Student: What stands out at this site on the SCO family protein from Rhodobacterales?

Tutor: A phenylalanine on a helix, with methionine, leucines and an aspartate nearby and a proline-rich loop alongside. All the structures and binding effects we discuss come from computation, not laboratory measurement.

Student: The target sequence is MNMRMRLWVFVTMPFIACANLAAGEQLSLPDAPVTDAFYQTEGFVSRLQGAGTVIVSFSFIECTTLCPITNVILAEVDDRIVAEGLPLTIVTLTIDPVNDTPEKLAEAAQAVGASDRWLWLTAAPMDTFLLLDSLGLPPGPIEDHNPMLLIGNVGSGEFQRLVGLPEPDGLIDLAMGF

The starting minibinder is MTKEEIEKAAKYLAGQYFPDFTDSESADEVYDLILELMEGLKDELTPDEFEELADAVFELLKEQ

Predicted structure:
């Protein structure tokens, strides 16, 4: 008397987590010419492709509200990148290419004590606007935007978007996970 | 530049440099302000691209 029960293992589908829960997004970035605070011009992707993980910030020189707060956070991150030899690069891309010259960017970078691991970039206005669109910074008044950072890799095009004012340690932990 | 690229750039110019635009100004005054803004872009664009961008900015401001 040996009853073999056929166990119907319902392999109930593991809930396939929706693919839209992924932490990053894929960006298609143009290699638009960008100029740094030292008048070095190179394509945006070309300049950053070997830079490891990048932290992209958006700013303009006449910003007197949230940009100074963001720059204090990024200055602490920059100090830690240098002190610990972290494979991270900070990028500040101007959103006001009509008024923000390389000289003005150099003055702002010096005022916050930016290291050579913190790039301050401008471009021709048309290249800037197309680059901002590709990075997903919406058009509109700058003071109407919440602070936004992009963390990722320009070579792969994989980025995570962060809205708000992060703690420096949290930003580093996120960037080191790329 | 493509038409789509000009239209994208027009949105950034209108949104960033005319955020408080009102319709109290005449069409001629508005267009003159756009041309004053764009004077610094003159060497980056062909004459046709410059006119197309200026017209696109103007149309966006009129839609507000």
């Amino acid at each position: 008397m040996n009853m073999r029960m056929r166990l119907w293992v319902f392999v109930t589908m593991p809930f396939i987590a929706c693919a839209n829960l992924a932490a990053g997004e894929q960006l298609s970035l143009p290699d638009a010419p960008v100029t740094d605070a030292f008048y070095q011009t190179e394509g945006f992707v070309s300049r950053l492709q070997g830079a490891g993980t990048v932290i992209v910030s958006f700013s303009f020189i006449e910003c007197t509200t949230l940009c100074p707060i963001t720059n204090v956070i990024l200055a602490e991150v920059d100090d830690r990148i240098v002190a610990e030899g972290l494979p991270l690069t900070i990028v500040t891309l101007t959103i006001d290419p009509v008024n923000d010259t390389p000289e003005k960017l150099a003055e702002a970078a010096q005022a916050v004590g930016a290291s050579d691991r913190w790039l301050w970039l401008t471009a021709a206005p048309m290249d800037t606007f197309l680059l901002l669109d590709s990075l997903g910074l919406p058009p509109g008044p700058i003071e109407d935007h919440n602070p936004m950072l992009l963390i990722g890799n320009v070579g792969s095009g994989e980025f995570q978007r962060l809205v708000g004012l992060p703690e420096p340690d949290g930003l580093i932990d996120l960037a080191m996970g790329f | 530049m493509t038409k789509e690229e000009i239209e994208k750039a027009a949105k950034y110019l209108a949104g960033q440099y005319f955020p408080d635009f009102t319709d109290s100004e005449s069409a001629d005054e508005v267009y003159d302000l756009i041309l004053e803004l764009m004077e610094g872009l003159k060497d980056e664009l062909t004459p046709d691209e410059f006119e197309e961008l200026a017209d696109a900015v103007f149309e966006l401001l009129k839609e507000q």

How do they meet?

Tutor: Mainly through the binder's first helix, which lies against target F129 and D133. Residues numbered up to 64 here are the binder's, and higher numbers are the target's. Each variant is compared with the template, the best design so far.

Student: What do A9P, K11L and G15K do?

Tutor: They give a poorer predicted binder. Position 11 loses P139, the pose shifts, and Y12 lets go of D133. Proline may distort the first helix, though it still touches M126 and F129.

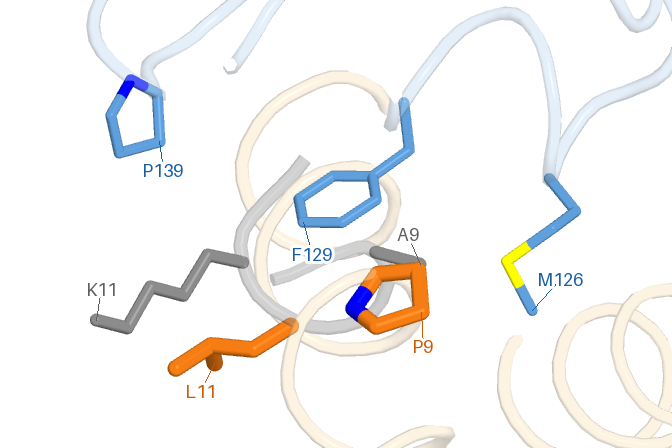
A9P and K11L near M126, F129 and P139, with old side chains gray, new ones orange and target residues blue. Each close-up shows one of several predicted models, with close polar atoms joined by dashes; the description keeps to bonds found in a majority of the models.

Student: And Q16Y, T22S and E44Q?

Tutor: Predicted binding is greatly improved, and this becomes the template. Where Q16 lay against I142, the tyrosine also reaches I95, L132, P139 and G140, plausibly filling a hydrophobic hollow. Q44 gains hydrogen bonds to D127 and the M126 backbone, so the credit may be shared. S22 makes no lasting contact.

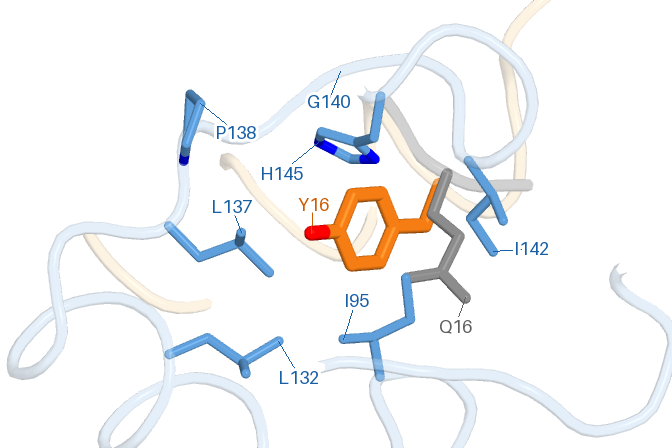
Q16Y among I95, L132, G140 and I142.

Student: What about M38L, L41Y and D55E?

Tutor: That variant comes out far behind in the prediction. M38 rested against V98, P125 and F129, contacts the shorter, branched leucine loses. Y41 trades M126 for V98, and position 55 is off the interface.

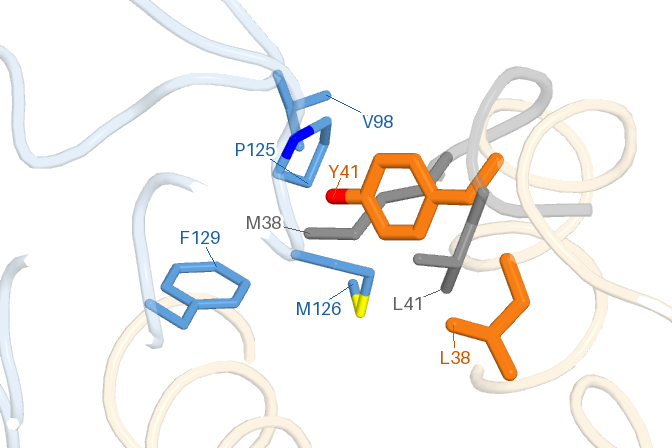
L41Y and M38L beside V98, P125, M126 and F129.

Student: Suppose L41Y comes with P19E and E59K?

Tutor: Predicted binding is sharply reduced. The binder cannot be placed reliably, so contacts offer no explanation. P19 only grazed P141, though its rigidity may support the binder's loop.

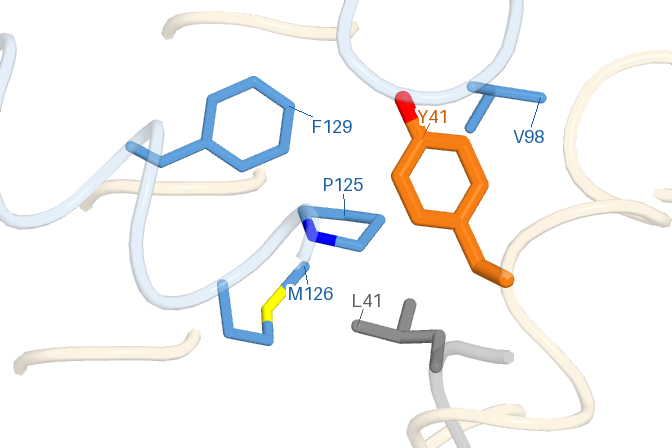
L41Y with V98, P125, M126 and F129.

Student: And L41Y with K8R, L37M and F58Y?

Tutor: This is a better predicted binder and becomes the template. R8 keeps lysine's salt bridge to D133 while also lying along F129 and L130. Y41 spans V98, P125 and F129, where leucine touched P125 and M126, and Y16 gains a hydrogen bond to the I95 backbone. M37 and Y58 make no lasting contact. Fuller coverage of F129 may explain the gain, but Y41's value seems to depend on its company.

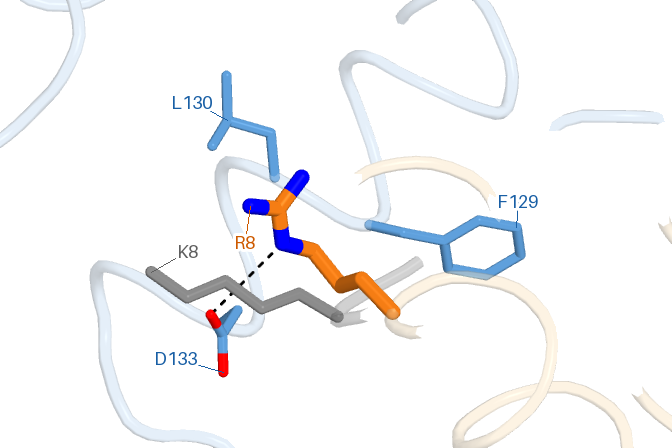
K8R beside F129, L130 and D133.

Student: How do A9V, K11R, Y12W and L53F fare?

Tutor: They are predicted to weaken binding greatly. Y12's hydroxyl is suited to its hydrogen bonds with the D133 and L137 backbone, and tryptophan makes neither. V9 and F53 add hydrophobic contact, but the pose shifts and R8 leaves F129 and L130.

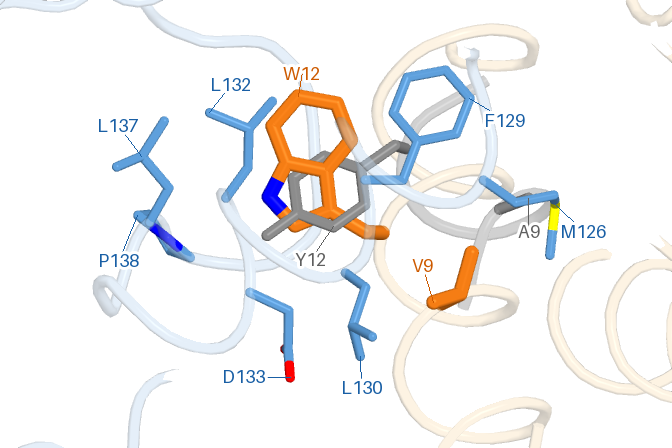
Y12W and A9V near M126, F129, D133 and L137.

Student: What of F21L, L35E and E51R?

Tutor: The prediction puts them far behind. None holds a target contact before or after, yet Y16 loses F129 and its bond to I95. Replacing F21 and L35 may disturb the binder's own core.

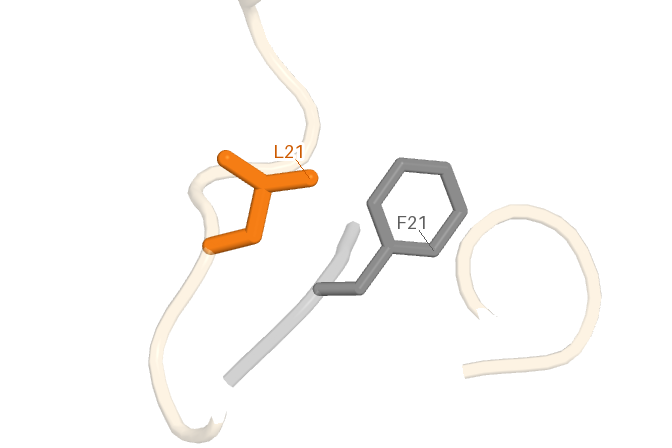
F21L, with no target residue close enough to draw.

Student: And R8M, A9S and K11E?

Tutor: Predicted binding is reduced. Methionine keeps arginine's packing but cannot form the salt bridge. The more polar S9 only brushes M126 and F129, while E11 settles against P139. The first two changes could each contribute.

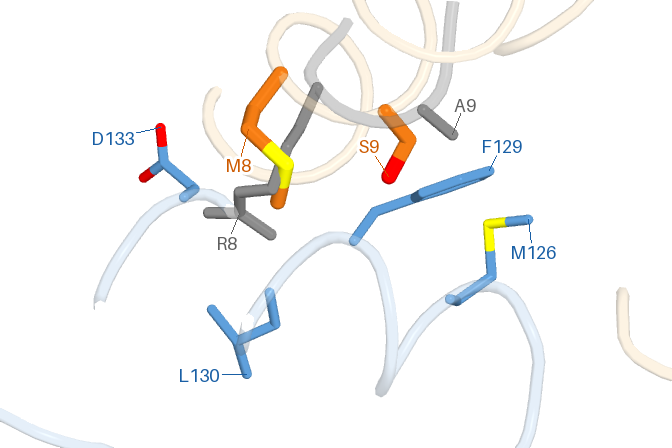
R8M and A9S near M126, F129, L130 and D133.

Student: What happens with R8K, Y16R, S24V and Y41M?

Tutor: The result is a much poorer predicted binder, with no dependable placement. Three side chains that touched F129 change together, so none can be singled out.

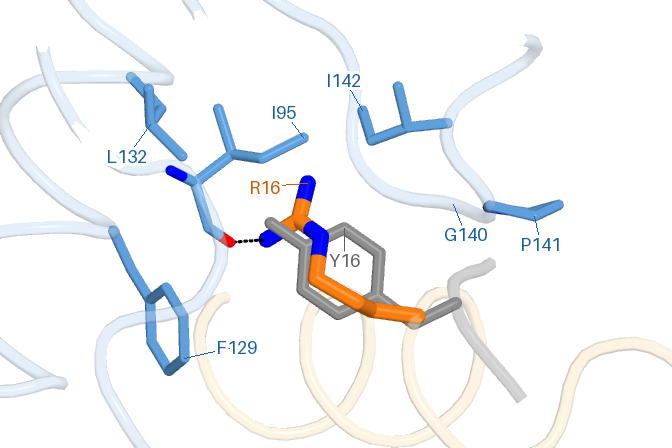
Y16R near I95, F129, L132 and I142.

Student: With R8Q, K11A, G15I and L53M?

Tutor: Predicted binding drops steeply, again without a trustworthy pose. Glutamine lacks the charge to pair with D133, and isoleucine might crowd the G140 loop that G15 skimmed, but both are inferences.

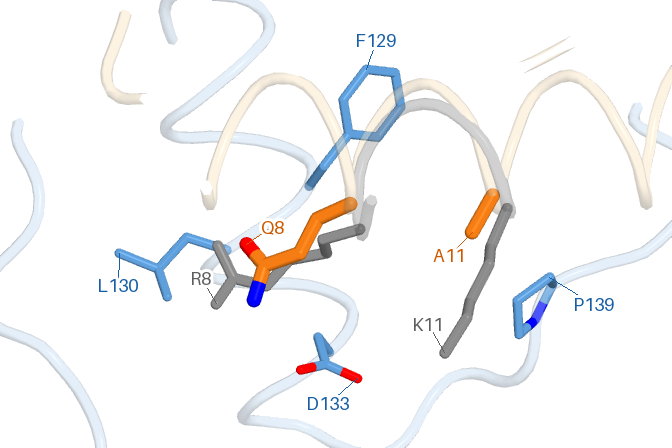
R8Q and K11A laid onto the template's pose, near F129, L130, D133 and P139.

Student: How about R8F, A9V and Y12H?

Tutor: They come out far behind in the prediction. F8 preserves packing without the salt bridge, and V9 keeps alanine's partners. The smaller H12 touches F129 and hydrogen-bonds to D133, but loses L132, P139 and the L137 backbone.

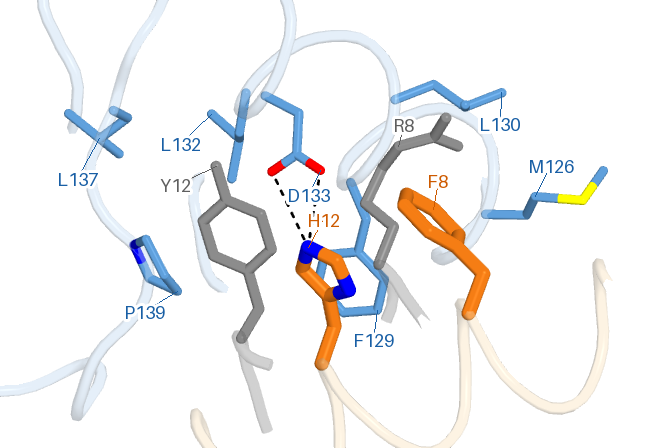
Y12H and R8F near F129, L132, D133 and L137.

Student: And R8K, Y12R and L45F?

Tutor: This variant is predicted to weaken binding substantially. R12 forms a salt bridge with D133 and keeps the L137 bond, while F45 meets M126. But K8 scarcely reaches D133, the pose shifts, and Y16 leaves F129. Moving the salt bridge apparently does not compensate.

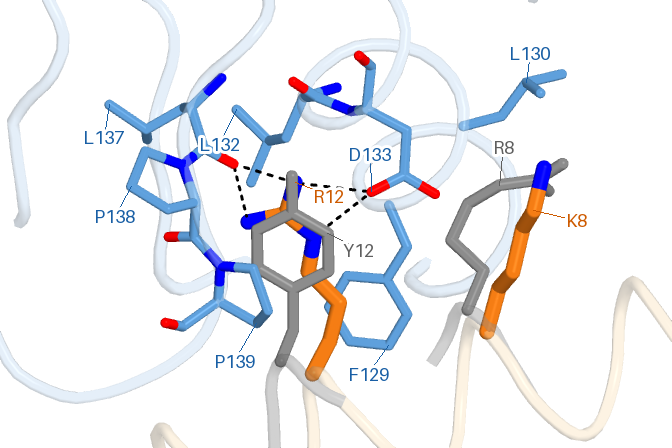
Y12R and R8K around F129, D133 and L137.

Student: What do E5W, Y12N and L13F give?

Tutor: A far poorer predicted binder, whose position is uncertain. Asparagine is probably too short to replace Y12, and a ring at 13 might crowd F129, which leucine already touched.

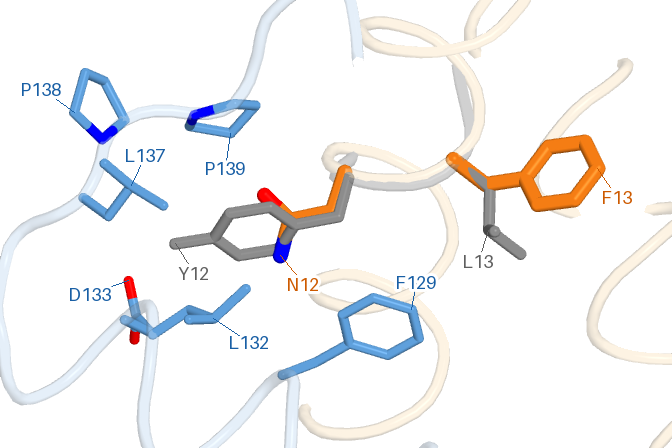
Y12N and L13F laid onto the template's pose, near F129, L132 and D133.

Student: Then R8K, D23E, V30I and Q44E?

Tutor: Predicted binding is greatly reduced. K8 keeps the salt bridge but loses F129 and L130, suggesting that arginine offers more than charge. E44 trades V98 for A124, and Y16 loses F129 and its I95 bond. Positions 23 and 30 are off the interface.

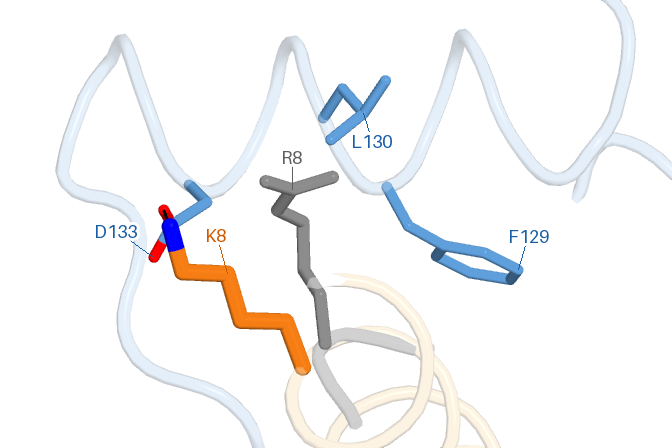
R8K beside F129, L130 and D133.

Student: What about R8N, Y16Q and S22V?

Tutor: They fall far behind in the prediction. N8 loses the salt bridge, Q16 only grazes I95, F129 and L132, and V22 stays clear of the target. Smaller polar side chains seem to leave the surface poorly covered.

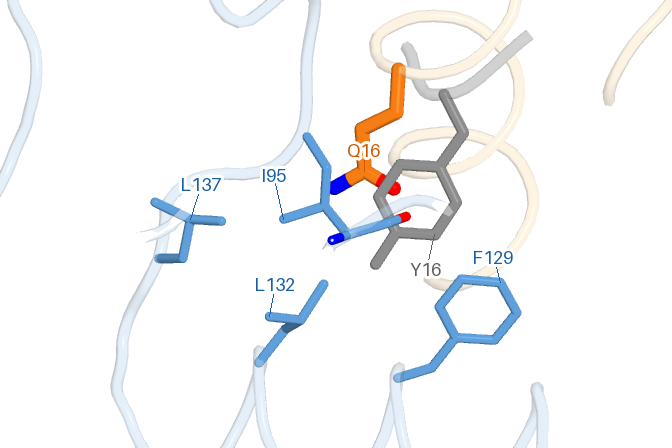
Y16Q near I95, F129 and L132, with the old binder laid onto the new pose.

Student: And R8T, Y16N, G40M and L53W?

Tutor: Predicted binding is much reduced. N16 hydrogen-bonds to the I95 and G140 backbone but loses the ring's packing, so those bonds seem insufficient. T8 gives up F129 and the salt bridge, and neither M40 nor W53 engages the target.

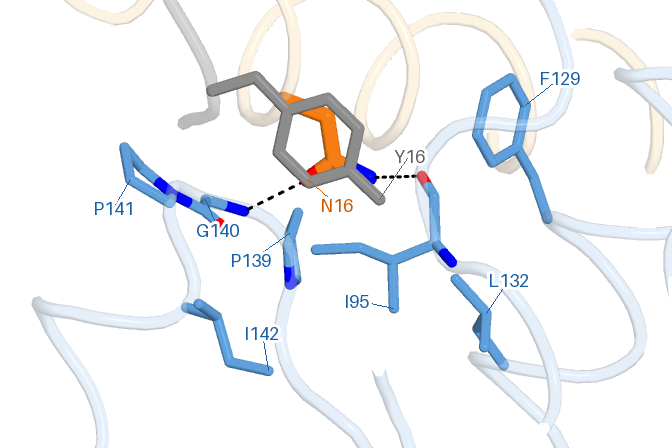
Y16N among I95, F129, G140 and I142.

Student: How do Y12F, Y41E and Q44E compare?

Tutor: They make a much poorer predicted binder. F12 retains tyrosine's packing but, lacking the hydroxyl, loses the backbone bonds. E41 bonds to the M126 backbone while abandoning V98 and F129, and E44 disengages. The hydroxyl therefore cannot take all the blame.

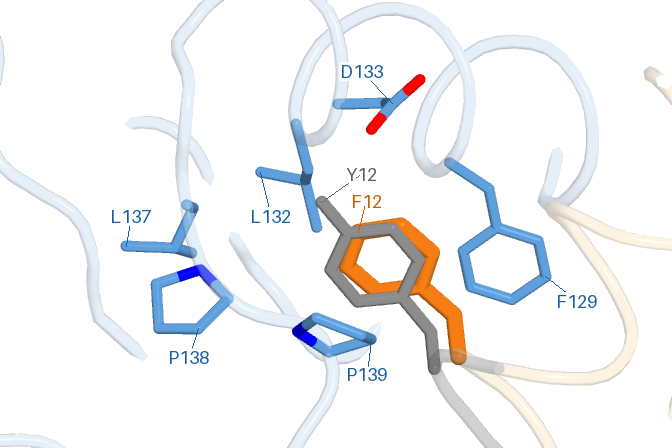
Y12F near F129, L132, D133 and L137.

Student: And G40P, Y41M, P47E and L61I?

Tutor: These are predicted to weaken binding. M41 keeps only P125, while R8 and Y16 both lose F129. P40 touches V98 but may strain the second helix. Positions 47 and 61 are away from the target.

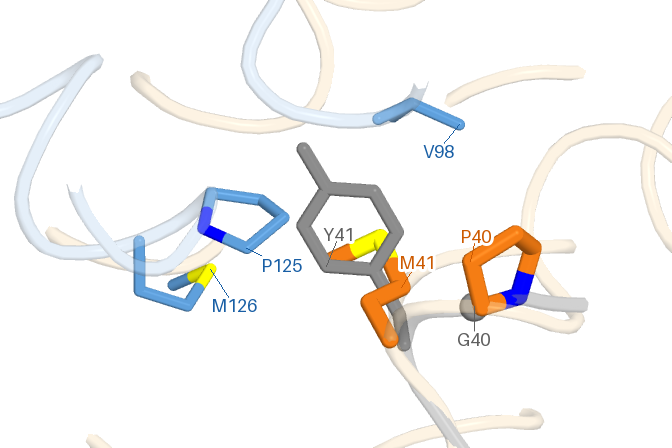
Y41M and G40P near V98, P125 and M126, with the old binder laid onto the new pose.

Student: Which design is best overall?

Tutor: The one carrying Q16Y, T22S and E44Q, then K8R, L37M, L41Y and F58Y. It is a far better predicted binder than the start, with a confidently modelled interface.

Its sequence is MTKEEIERAAKYLAGYYFPDFSDSESADEVYDLILEMMEGYKDQLTPDEFEELADAVYELLKEQ

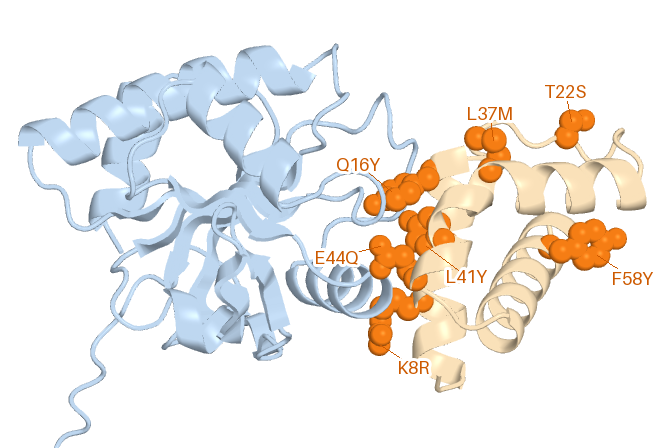
The final complex, target pale blue and binder pale orange, with side chains that differ from the start as orange spheres.

Student: So what does this target want?

Tutor: The predictions favor surrounding target F129. Arginine at binder position 8 lies along it while pairing with D133. Tyrosine at 12 combines ring packing with hydrogen bonds to the D133 and L137 backbone, and tyrosine at 16 fits between I95, F129 and I142. A9 and L13 add compact hydrophobic contact, while Y41, in the right company, and Q44 cover V98 and P125.

The predictions disfavor losing arginine's charge or reach, replacing the tyrosines, putting proline inside helices, and disturbing likely supporting residues such as F21, L35 and M38. Since mutations always came in groups, these preferences remain inferences.